Interviewer: The target is a siderophore-interacting protein from Asaia.

Target sequence: MGGPKASNIPHERLTSHLLIADDTGLPAIARTLEELSPEHSAVVVLDTQESDKTYPLTSRAWVDLFRCDRAAGQSLADLLRLVVLPATETLNVWIAAEIDTVRALRDHLVNEEAIPRNRIRAAGYWRRNTEAAGARVDD

Starting nanobody, numbered sequentially: DVQLVESGGGLVQPGGSLRLSCAASESDFSRYKMAWYRQGPGEQRELVAVITPLGLTYYADSVKGRFTISRDNAKNMVYLLMSNLRPEDTAVYYCNRRRSSPWGQGTQVTVSS

All structures and binding effects here are model predictions, and experiments might show otherwise.

Assume L56V and Y58F are introduced in the binder's CDR2. L56 touches target L82, while Y58 contacts target F66, L79 and L82 and hydrogen-bonds to the L65 and R67 backbone. Is binding predicted to drop?

Designer: Yes, it's predicted to drop. V56 still touches L82, but F58 keeps only F66, and binder R45 and R99 lose hydrogen bonds to target W62. The missing hydroxyl may matter, though neither mutation is isolated.

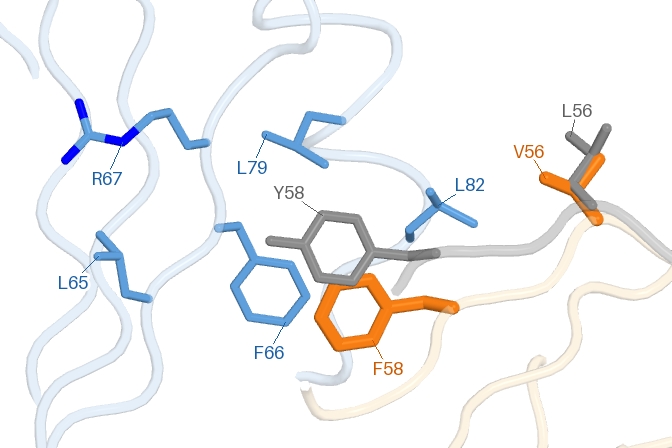
Y58F and L56V near target F66, R67 and L82, with old side chains gray, new ones orange and target residues blue. Each close-up shows one of several predicted models, with close polar atoms joined by dashes; some don't hold up in repeat predictions, and the text doesn't count them.

Interviewer: What is the expected outcome of L56G alone, removing that leucine beside target L82?

Designer: Probably improved binding in the prediction, so this becomes the parent sequence. G56 only grazes L82, and binder R99 gains a hydrogen bond to target S41. The leucine seems dispensable, and glycine may let the loop settle more comfortably.

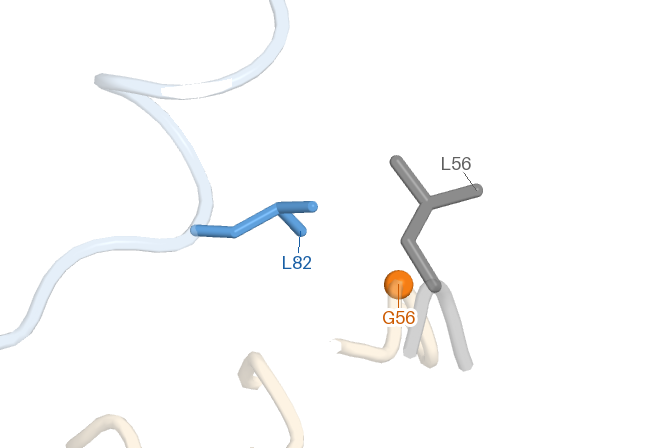
L56G beside target L82.

Interviewer: K33 in CDR1 hydrogen-bonds to the backbone of target R81 and V83 and lies against L82, V83 and V84. Is the target expected to be bound less tightly after K33V?

Designer: Yes, far less tightly, the model predicts, with no reliable placement of the binder. Valine probably fails because it lacks lysine's reach and its amine for bonding to backbone carbonyls.

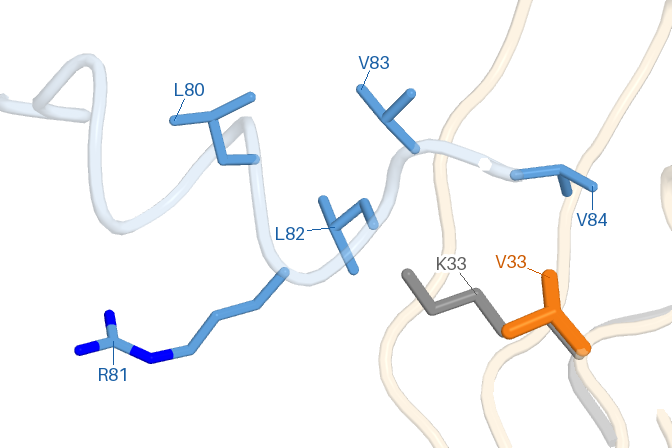
K33V laid onto the parent's pose, near target R81 to V84.

Interviewer: R99 in CDR3 forms a salt bridge with target D64, rests on W62, and hydrogen-bonds to S41 and the A42 and W62 backbone. Would the R99A variant be expected to bind less well than the parent sequence?

Designer: Yes, much weaker binding is predicted, and no dependable pose emerges. Alanine offers neither the charge nor the length those contacts appear to need.

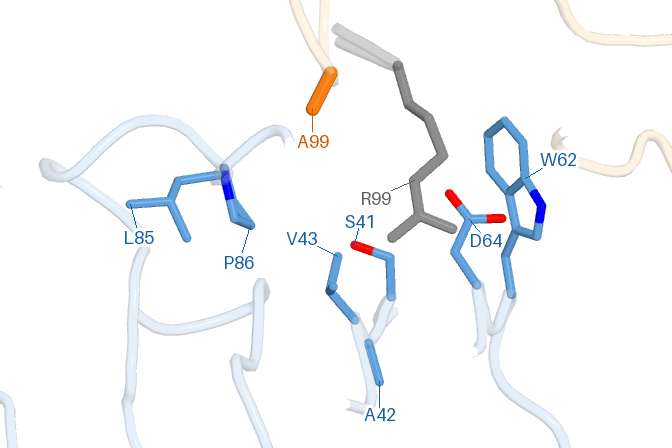
R99A laid onto the parent's pose, near target S41, W62 and D64.

Interviewer: Another candidate pairs R99F at that same arginine with G56S, where glycine skims target L82. Does this strengthen predicted binding?

Designer: No, predicted binding gets far weaker, and the pose is uncertain. A phenyl ring cannot form the salt bridge with D64, a plausible cause, but the serine's share is unknown.

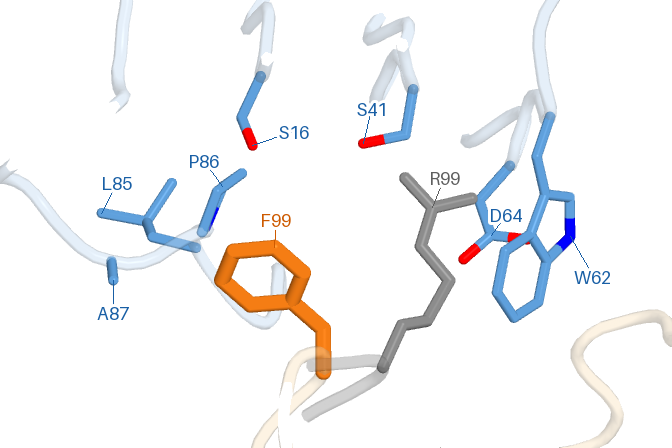
R99F laid onto the parent's pose, near target W62 and D64.

Interviewer: Binder Y58 now contacts target F66, L79 and L82 and bonds to the R67 backbone. Assess whether Y58S is likely to gain or lose predicted affinity.

Designer: It's likely to lose a great deal, with no convincing complex predicted. Serine keeps a hydroxyl, but is presumably too short to reach R67 or cover that hydrophobic patch.

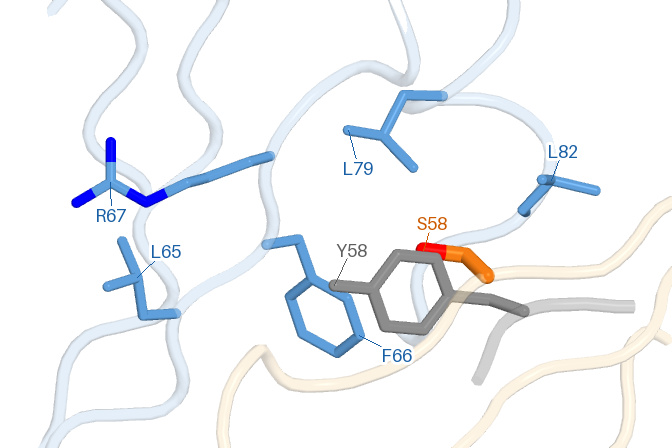
Y58S near target F66, R67, L79 and L82.

Interviewer: Assume R99M replaces the arginine paired with target D64. Is binding predicted to drop?

Designer: Yes, it's predicted to drop sharply. Methionine lies along target S41, A42, V43, W62 and D64, without the salt bridge or hydrogen bonds. Binder K33 gains a bond to target L80, while binder V50 leaves F66. Filling the space is apparently not enough without arginine's polar tip.

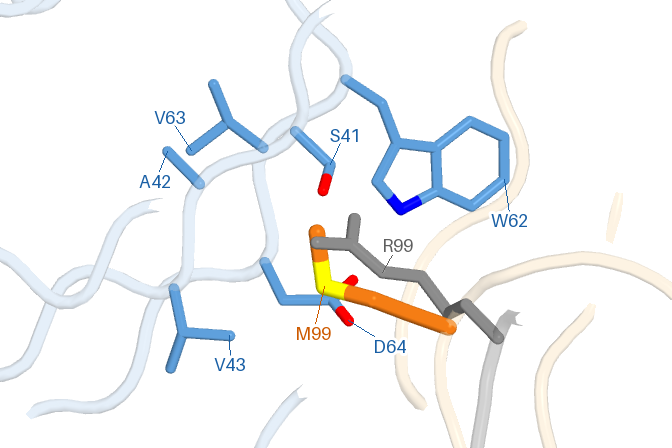
R99M near target S41, W62 and D64.

Interviewer: R98 in CDR3 touches target P86. What is the expected outcome of R98P?

Designer: Probably much diminished binding, as modelled, with no trustworthy pose. Proline restricts the backbone and removes its amide hydrogen, which could distort the loop next to R99.

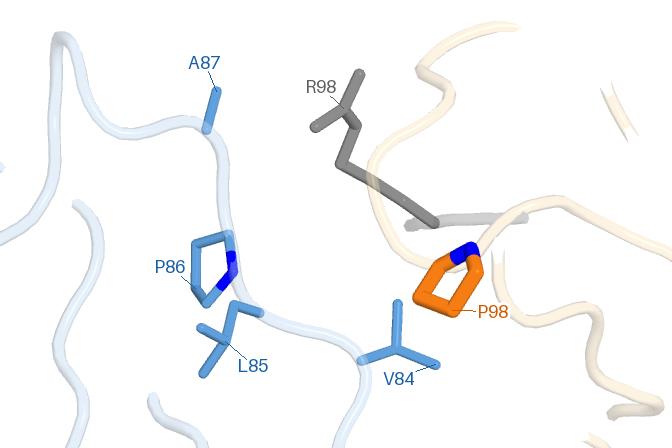
R98P laid onto the parent's pose, near target V84 to A87.

Interviewer: Is the target expected to be bound less tightly if R98V replaces that arginine by target P86?

Designer: No, about equally tightly in the prediction, and the parent sequence stays. V98 touches target V84 in a different pose. That suggests arginine is not essential here, although the shift complicates the comparison.

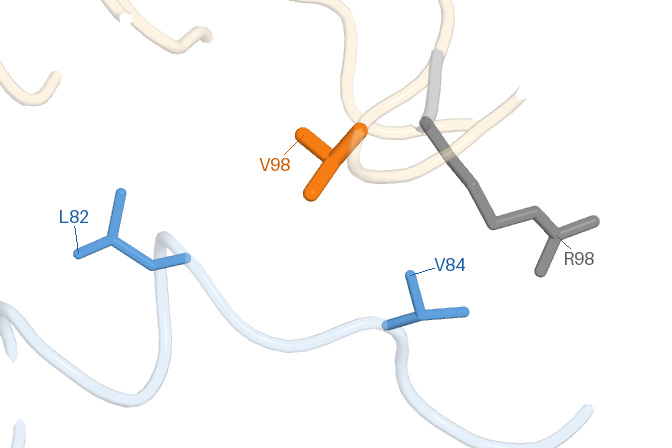
R98V near target L82 and V84, with the old binder laid onto the new pose.

Interviewer: Would the Y58R variant, replacing the tyrosine against target F66, L79 and L82, be predicted to bind less well?

Designer: Yes, far weaker binding is expected, and the binder finds no settled position. Arginine has length and hydrogen-bond donors, but its charge probably suits this hydrophobic patch poorly.

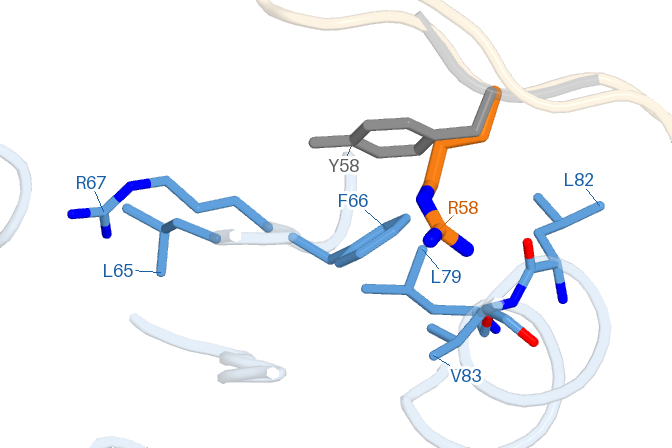
Y58R laid onto the parent's pose, near target F66, L79 and L82.

Interviewer: Does R99S, at the arginine contacting target S41, A42, W62 and D64, strengthen modelled binding?

Designer: No, modelled binding gets much weaker, without a reliable pose. A short, neutral hydroxyl seems no substitute for a long side chain carrying positive charge to D64.

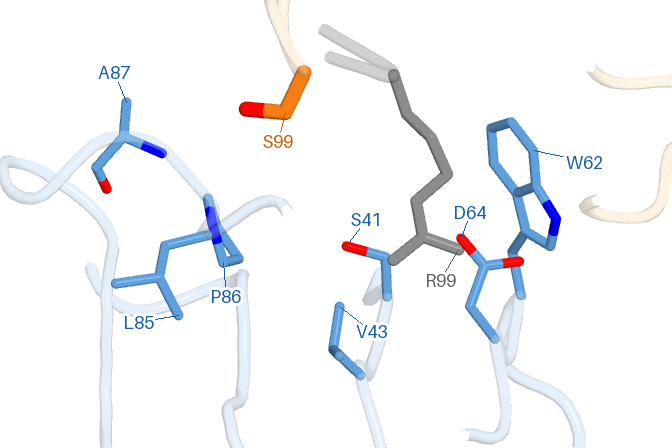
R99S laid onto the parent's pose, near target S41, W62 and D64.

Interviewer: S100 in CDR3 has no lasting contact with the target. Assess whether S100E is likely to gain or lose predicted affinity.

Designer: It's predicted to gain, and it becomes the parent sequence, keeping L56G. E100 rests against target P86 and A87 and hydrogen-bonds to the A87 backbone, while binder Y37 meets target W62. No new salt bridge appears, so the benefit probably comes from reaching a loop that serine misses.

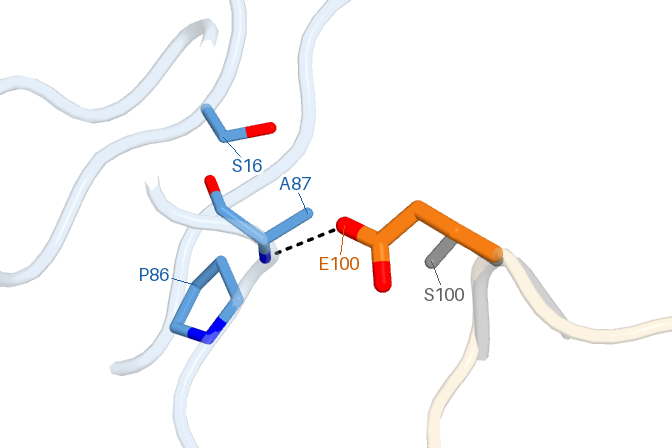
S100E near target S16, P86 and A87.

Interviewer: Assume A35G and Y58F are introduced together. A35 in CDR1 brushes target V84, and Y58 has its hydrophobic contacts and bond to target R67. Is binding predicted to drop?

Designer: Yes, it's predicted to drop. G35 loses V84, and F58 keeps the hydrophobic contacts but not the hydrogen bond. Binder Y37 leaves target W62, and binder R99 loses some contact with A42 and D64. Both Y58F candidates hint that the hydroxyl helps, but each includes another mutation.

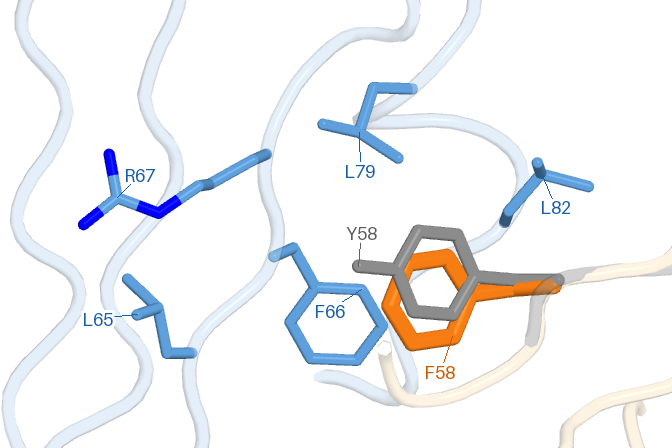
Y58F near target F66, R67, L79 and L82.

Interviewer: T52 in CDR2 touches target L82, while S101 in CDR3 makes no steady contact. What is the expected outcome of T52V with S101G?

Designer: Probably improved binding, the model predicts, and both join the parent sequence. V52 stays against L82, and G101 remains out of contact. Binder K33 trades its L82 contact for a bond to the target L80 backbone. In the framework, Q44 meets target W62 and L47 forms a backbone hydrogen bond with D64, while binder R99 loses its bonds to A42 and W62. Valine may suit the neighboring leucine better, or glycine may relax CDR3; the two can't be separated.

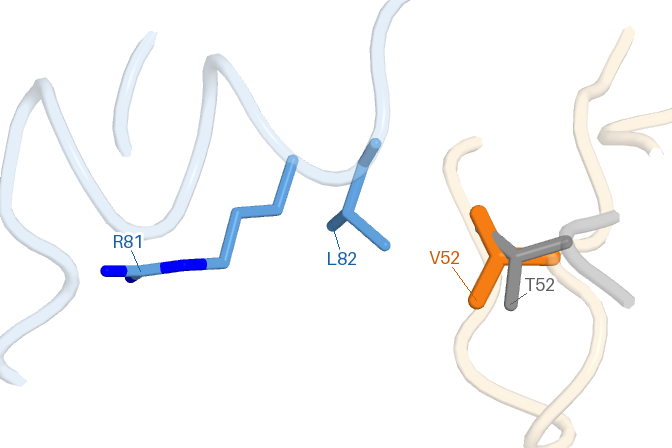
T52V near target R81 and L82.

Interviewer: Binder R99 now lies against target V43, W62 and P86, still paired with D64. Is the target expected to be bound less tightly after R99S in this setting?

Designer: Yes, far less tightly, as modelled. S99 touches target V84 and bonds backbone to backbone with L85. Binder K33 gains a salt bridge to target E113, and binder E100 a bond to S16, but binder Y37 and L47 lose W62 and D64 respectively. The new contacts apparently cannot replace the hold around D64.

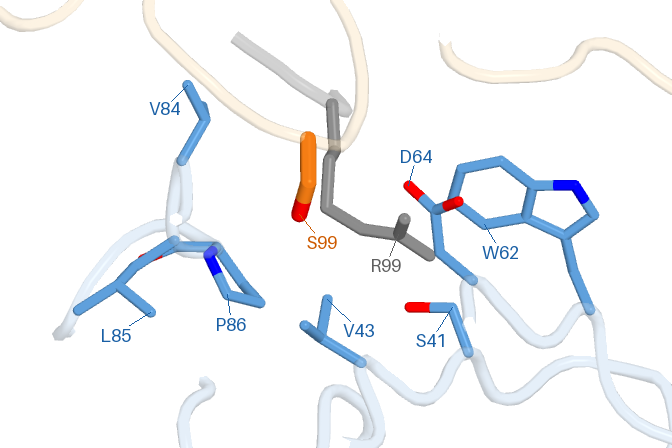
R99S near target W62, D64, V84 and L85.

Interviewer: Binder R98 now only grazes target V84. Would the R98N variant be expected to bind less well?

Designer: Yes, weaker binding is predicted. N98 grazes V84 too, while binder E100 loses its packing against target A87 and gains a bond to S16. The contacts at 98 don't explain the loss; an effect on loop shape might.

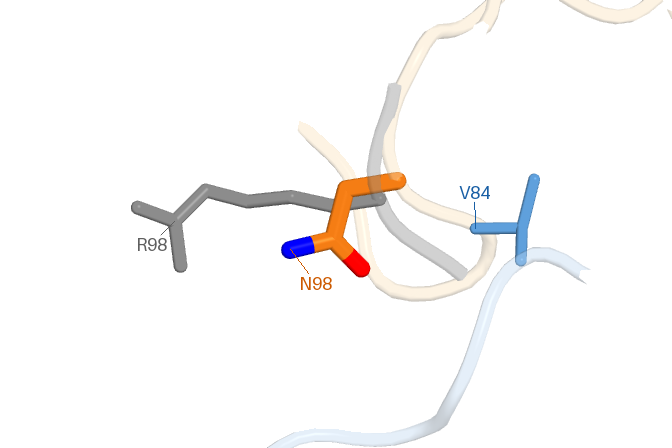
R98N beside target V84.

Interviewer: Do R98P and R99P together strengthen predicted binding, replacing the arginines by target V84 and D64?

Designer: No, predicted binding gets far weaker, with no credible pose. Adjacent prolines probably reshape CDR3, and they also remove the charge that pairs with D64.

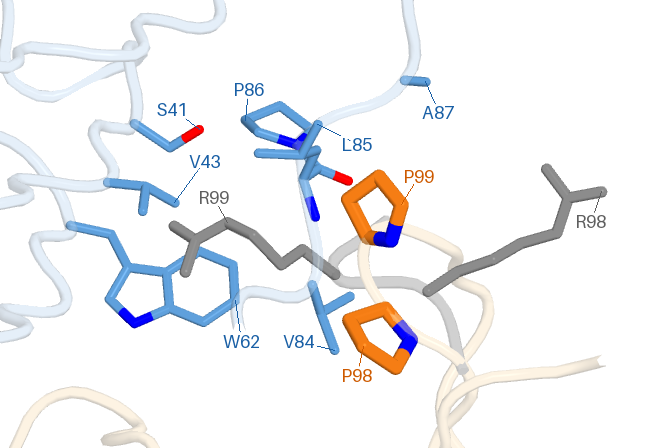
R98P and R99P laid onto the parent's pose, near target W62, V84 and P86.

Interviewer: Which design is best overall?

Designer: The one carrying T52V, L56G, S100E and S101G. It has a confidently modelled interface and is predicted to bind far better than the start.

Final sequence: DVQLVESGGGLVQPGGSLRLSCAASESDFSRYKMAWYRQGPGEQRELVAVIVPLGGTYYADSVKGRFTISRDNAKNMVYLLMSNLRPEDTAVYYCNRRREGPWGQGTQVTVSS

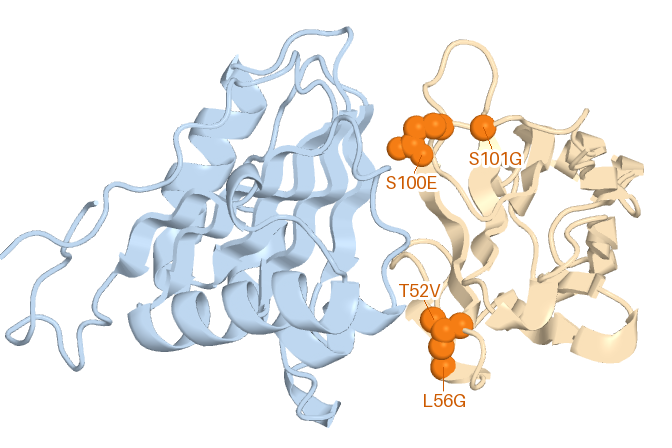
The final complex, with the target pale blue, the binder pale orange and side chains that differ from the start as orange spheres.

Interviewer: What does this target want from a binder?

Designer: The predictions favor lysine at binder position 33 for the backbone of target L80, R81 and V83, tyrosine at 58 for the F66, L79 and L82 patch and the R67 backbone, and arginine at 99 for D64 and W62. They also favor glycine at 56, glutamate at 100 reaching target P86 and A87, and, as a pair, valine at 52 with glycine at 101.

Binder Y37, Q44, R45, L47 and V50 line the target strand from W62 to F66, and binder D61 pairs with target K53, though none of these is varied. The predictions argue against shortening K33, putting a small or charged residue at 58, replacing R99, or placing proline or asparagine at 98, where valine is tolerated in an altered pose.